Side-chain chemistry at a nanobody interface with a tetratricopeptide repeat protein

The site on this tetratricopeptide repeat-containing protein from Candidatus Kryptonia posed a mixed chemical problem. Its largely helical surface placed phenylalanine, methionine and leucine beside amides and charged groups, so a binder had to cover nonpolar patches while accommodating their polar neighbours. Every structure and every effect on binding described here was computed, not measured.

The target sequence was: MKNKVLFLTLLMLLFGCSRNSKLDPLKKAEDEHQKGNIKRAIEIYTEFVRANPQNPRAPEVLFKLAQIYLNELKMPTKSTEFFNKIVEDYPKSKEAMKALFMIGFIYANELNDYEKAKIYYQKFLDLYPNSELAVSAKFELENLGRKPEELVK

The starting binder, a 123-residue nanobody, was: QVQLVESGGGLVQAGGSLRLSCAASGRTFNIFEMGWFRQAPGKERESVAAIRLIKGVTHYADSVKGRFTISRDNSKNTVYLQMNSLKPEDTAVYYCAARDPLRPSPGTLYAYWGQGTQVTVSS

Residues were numbered sequentially along each chain, without an antibody numbering scheme. In each round a script edited the binder, and the variant was compared with the reference, the best design up to that point.

In round 1, predicted binding after R99M + P106V deteriorated sharply. In the binder's CDR3, Arg99 had rested against target Phe105 and formed a salt bridge with Glu140, while Pro106 had covered target Val135. The edits removed a charge and a backbone restraint together. The variant could not be placed reliably on the target, and neither edit could be singled out.

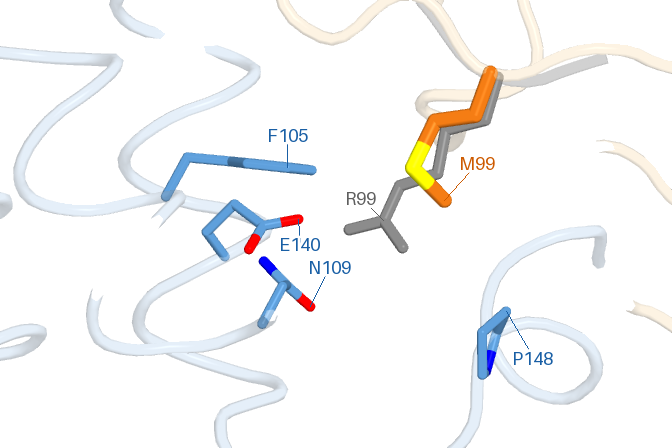
R99M near target Phe105, Asn109, Glu140 and Pro148, with the old side chain gray, the new one orange and target residues blue. The close-ups each come from a single predicted structure, whose polar contacts are dashed; the text follows the consensus of the predictions, so the two can differ.

Round 2 introduced N30Y + R52G + L102E, and predicted binding went down steeply. Binder Asn30 had hydrogen-bonded to target Gln67, Arg52 had engaged target Asn109 and Glu110, and Leu102 had lain against target Phe63, Lys98 and Met102. No dependable complex emerged. Placing a carboxylate in the leucine's largely nonpolar surroundings was one plausible cost.

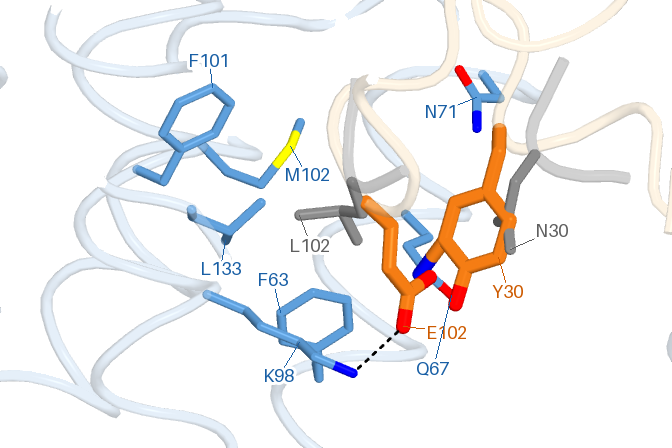
L102E and N30Y, with target residues including Phe63, Gln67, Lys98 and Met102.

The F32Y + L109P + Y110F variant of round 3 was predicted to be a stronger binder than the reference. In CDR1, Phe32 had contacted target Phe105 and Glu110. Tyr32 kept Phe105, reached Leu70 and Met102, and hydrogen-bonded to Asn71, suggesting that a ring with a polar tip suited this mixed patch. Binder Pro109 preserved the leucine's contacts with target Phe139 and Leu151, and binder position 110 made no persistent contact in either form. All three edits were carried forward.

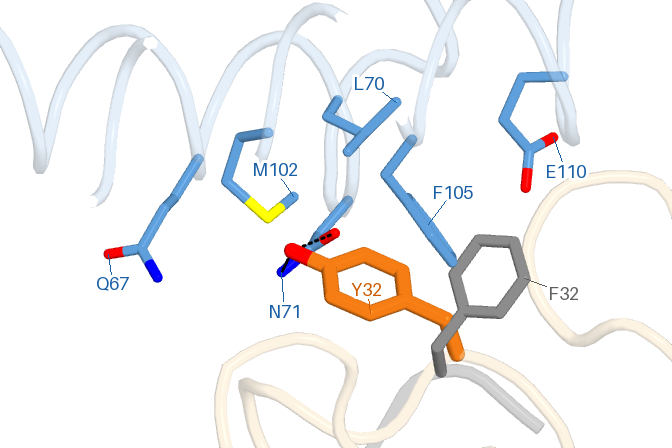
F32Y among target Gln67, Leu70, Asn71, Met102, Phe105 and Glu110.

Carrying Y32F + R52M in round 4, the binder was expected to bind far worse than the reference. Binder Phe32 retained only target Phe105, giving up Leu70, Met102 and the bond to Asn71. In CDR2, Met52 still touched target Asn109 but could not reproduce the arginine's hydrogen bonds. Polar contacts were thus lost at two places, and their costs could not be separated.

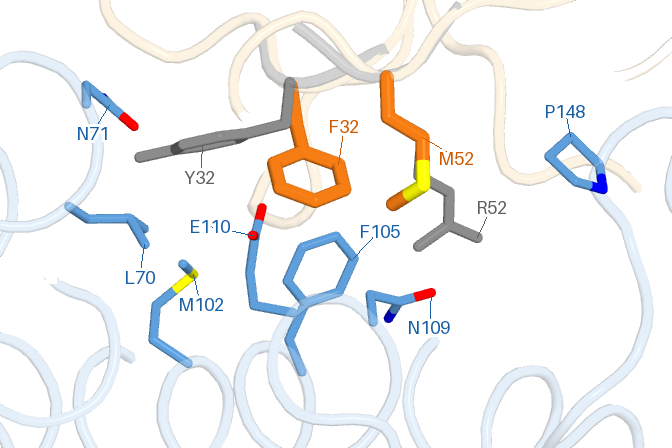
Y32F and R52M, with target residues including Asn71, Phe105 and Asn109.

In round 5, modelled binding after R52Q + L53K + R99Y remained comparable. Binder Gln52 lost the bonds to target Asn109, and Lys53 lost the leucine's marginal contact with target Lys74. Tyr99, however, lay against target Phe105 and Pro148 and hydrogen-bonded to Glu140, while binder Tyr32 traded its bond to Asn71 for one to the Asn109 backbone. These gains may have offset the loss of both arginines. The reference was retained.

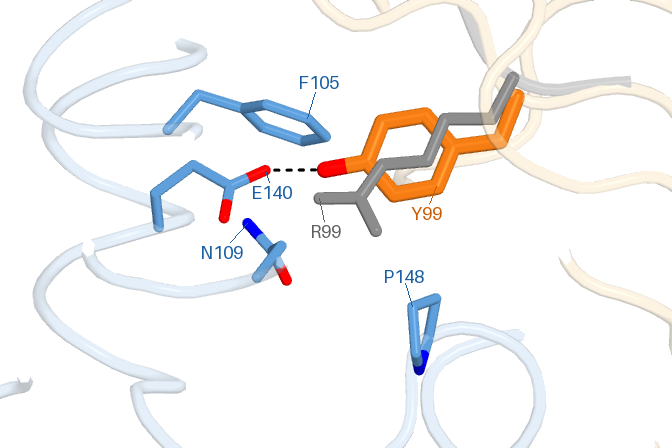
R99Y beside target Phe105, Asn109, Glu140 and Pro148.

With I54F + R99L + P104N + G107S in round 6, predicted binding fell sharply. Binder Ile54 had fitted among target Leu70, Asn71, Lys74 and Glu110, where a ring might have been too bulky. The edits also removed Arg99's polar bonds, replaced Pro104 against target Glu132 and Leu133, and enlarged Gly107 near target Phe139. With no trustworthy model of the complex, the cause stayed unresolved.

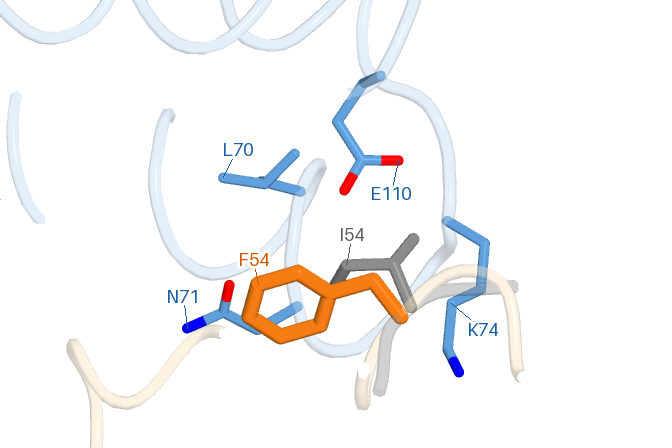
I54F among target Leu70, Asn71, Lys74 and Glu110.

The F29S + R99K variant of round 7 was a much weaker predicted binder than the reference. Binder Phe29 had spread across target His33, Gln67, Ile68, Asn71 and Glu72, whereas Ser29 kept only a backbone hydrogen bond to Asn71. Lys99 merely grazed target Phe105 and Glu140 despite conserving the charge. Reduced surface contact at both positions was a likely explanation.

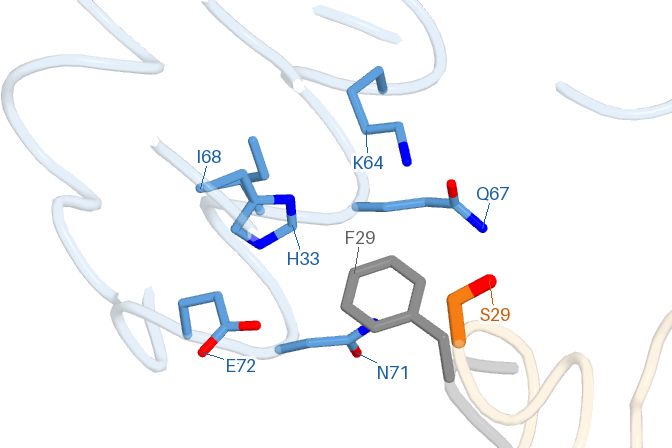
F29S beside target His33, Lys64, Gln67, Ile68, Asn71 and Glu72.

Carrying N30T + I54D + G107L in round 8, the binder was predicted to bind far worse, and its placement was uncertain. Binder Thr30 may have been too short to maintain the bond to target Gln67. Asp54 brought negative charge to a position that had contacted target Leu70 and Glu110, and Leu107 added bulk where glycine had just brushed the target. Any of these could have contributed.

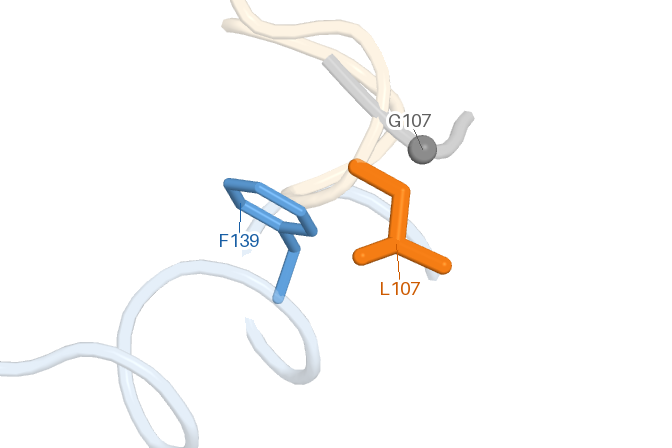
G107L near target Phe139, with the variant laid onto the earlier design's pose.

In round 9, predicted binding after E33D + S105T improved. Binder Asp33 lay at the edge of target Phe105 and Pro148, and Thr105, like the serine, only skimmed target Ser136. Elsewhere, binder Phe37 and Ala50 gained contact with target Glu149, while Arg52 left Asn109 for Pro148. The edited residues' own contacts did not explain the gain, which may have reflected a small repositioning. Both edits entered the reference.

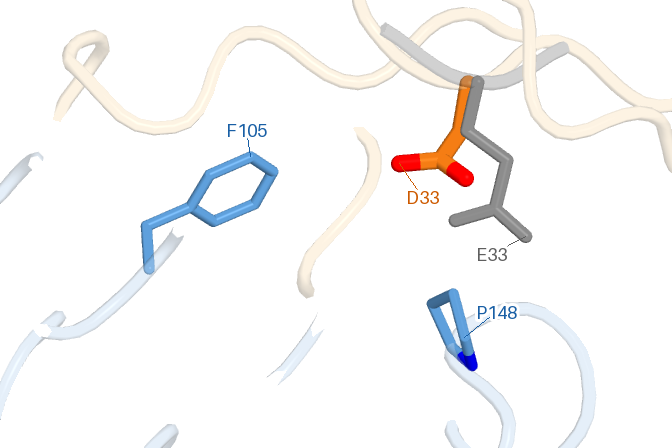
E33D near target Phe105 and Pro148.

Round 10 applied D33Y + A50S, and predicted binding went down. Binder Tyr33 made fuller contact with target Pro148, but Ser50 scarcely reached Glu149, against which the alanine had rested. Binder Arg52 returned from Pro148 to the Asn109 backbone. The larger ring may have disturbed the fit around Glu149, although the serine could equally have been responsible.

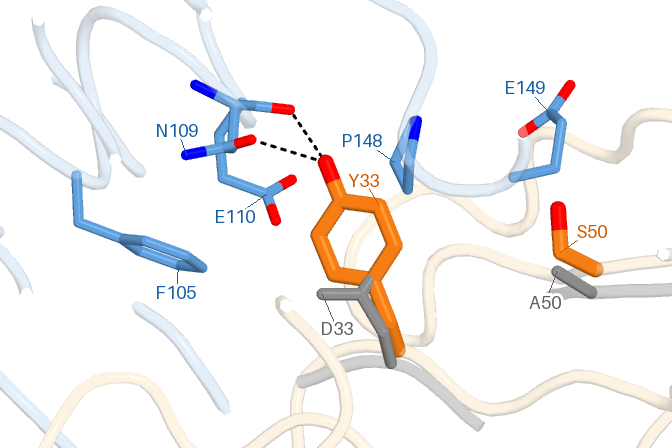
D33Y and A50S, with target residues including Phe105, Pro148 and Glu149.

The P101R + T105I variant of round 11 was expected to be a far weaker binder than the reference, and it yielded no credible binding geometry. Binder Pro101 had sat against target Met102 and Phe105, a nonpolar surface that probably suited a compact ring better than a long cation. Thr105 had made little contact, although isoleucine there might have altered the loop.

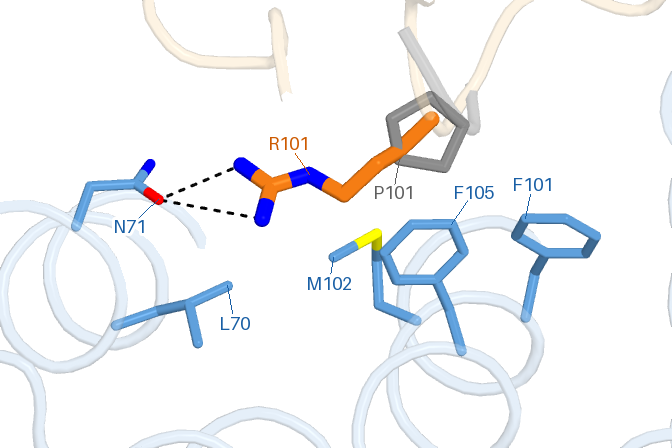
P101R near target Leu70, Asn71, Phe101, Met102 and Phe105.

Carrying R103T + P104G in round 12, the binder was modelled as binding much worse. Binder position 103 remained peripheral, but Gly104 only grazed target Glu132 and Leu133, which the proline had covered. More distant contacts also disappeared, including the bond from binder Arg99 to target Asn109. Exchanging proline for the most flexible residue may have loosened CDR3.

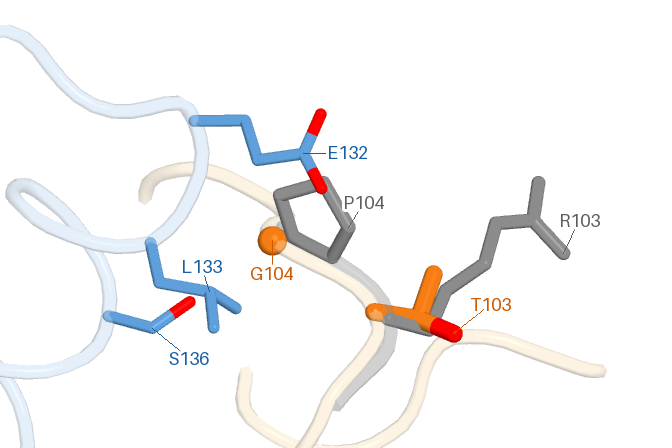
P104G and R103T beside target Glu132, Leu133 and Ser136.

In round 13, computed binding after F29I + D33Q + R99L + T108Q improved. Binder Ile29 covered less than phenylalanine but retained target Gln67 and the backbone bond to Asn71. Gln33 rested on target Pro148 and hydrogen-bonded to Glu149, as a neutral amide can without charge repulsion, and Gln108 made firmer contact with target Val152. Leu99 kept target Phe105 and Pro148 while surrendering the arginine's polar bonds, so the Glu140 salt bridge appeared dispensable in this setting. All four edits were carried forward.

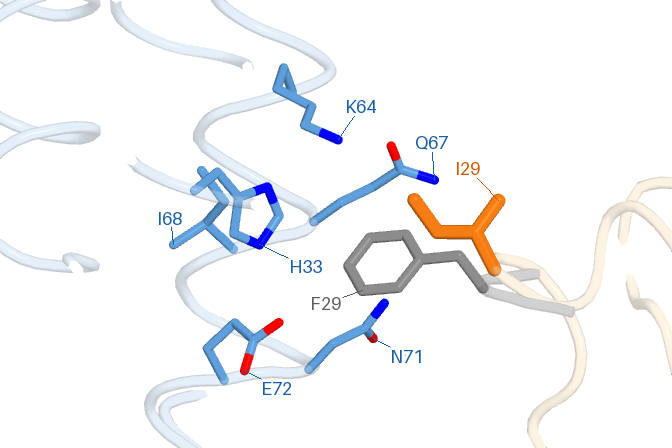
F29I, with target residues including Gln67, Asn71 and Glu72.

With I29S + K55E + P104E in round 14, predicted binding dropped steeply. Binder Ile29 had contacted target Gln67, Lys55 had hydrogen-bonded to the Glu110 backbone, and Pro104 had lain on Leu133. The complex could not be modelled with confidence. Possibly the new glutamates were repelled by target Glu110 and Glu132, while serine again offered too little surface.

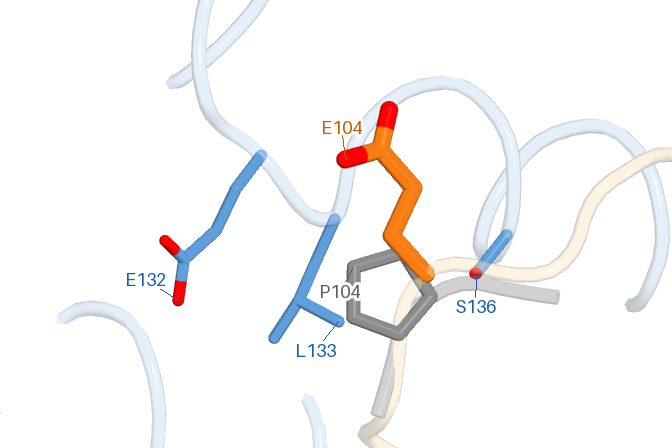
P104E near target Glu132, Leu133 and Ser136, with the variant laid onto the earlier design's pose.

The I29L + Y32F + Q33E variant of round 15 was a far weaker predicted binder than the reference. Binder Leu29 touched more of the target than isoleucine had, and Arg52 gained a salt bridge with target Glu110. However, Phe32 lost the bond to target Asn71, and Glu33 replaced the bond to target Glu149 with an approach between like charges. These polar costs probably outweighed the added contacts.

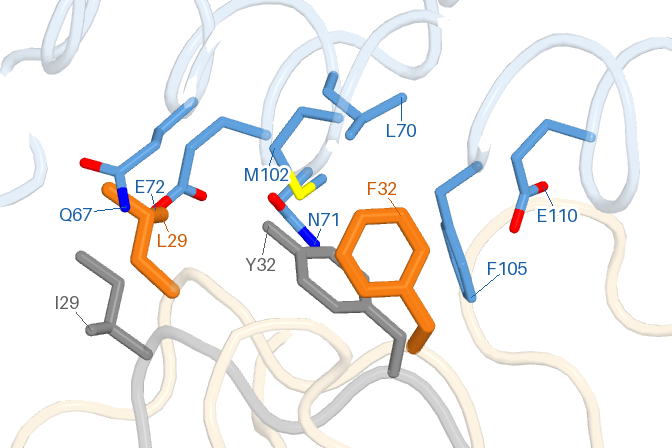
Y32F and I29L, with target residues including Gln67, Leu70, Asn71 and Phe105.

Carrying Y32F + Q33I + P109L in round 16, the binder was predicted to bind far worse. Binder Phe32 and Ile33 kept their nonpolar contacts but lost the hydrogen bonds to target Asn71 and Glu149, respectively. Binder Leu109 met target Phe105 and Glu140 instead of the proline's Phe139 and Pro148. Nonpolar contact apparently did not compensate for the lost bonds, though the change in CDR3 could also have mattered.

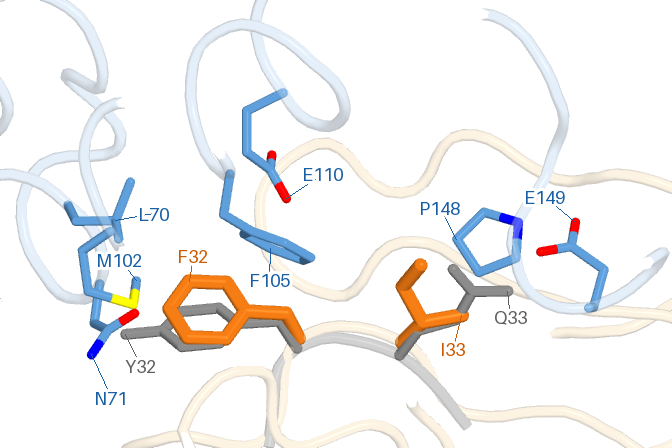
Y32F and Q33I, with target residues including Asn71, Phe105, Pro148 and Glu149.

The best design overall was that of round 13, which differed from the start by F29I + F32Y + E33Q + R99L + S105T + T108Q + L109P + Y110F. Its interface was modelled with confidence, and it was predicted to bind far better than the starting nanobody.

Its sequence was: QVQLVESGGGLVQAGGSLRLSCAASGRTINIYQMGWFRQAPGKERESVAAIRLIKGVTHYADSVKGRFTISRDNSKNTVYLQMNSLKPEDTAVYYCAALDPLRPTPGQPFAYWGQGTQVTVSS

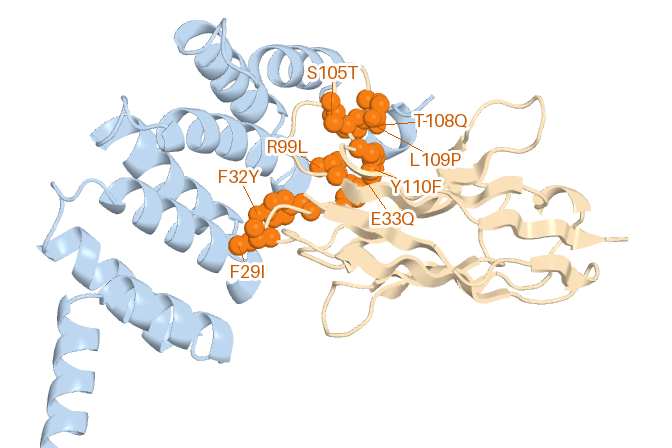
The whole final complex, with the target pale blue, the binder pale orange and side chains that differ from the start as orange spheres.

Because edits always came in groups, the preferences of this target remained inferences. The predictions favored a nonpolar centre, with binder Leu99, Pro101 and Leu102 covering the target around Met102 and Phe105, and with prolines at binder positions 104, 106 and 109 against target Leu133, Val135 and Phe139. Around this centre they favored well-placed hydrogen bonds: binder Asn30 to target Gln67, Tyr32 to Asn71, Gln33 to Glu149 and Arg52 to Asn109, although the last could be given up when other contacts formed. Branched nonpolar side chains suited binder positions 29 and 54, specifically isoleucine, while Phe37, Gln108 and Phe110 covered target Val152.

The predictions disfavored variants that removed the hydroxyl of binder Tyr32, shrank position 29 to serine, or replaced the CDR3 prolines. They also argued against charge at the nonpolar binder positions 54, 101 and 102, and against new carboxylates beside the target's glutamates.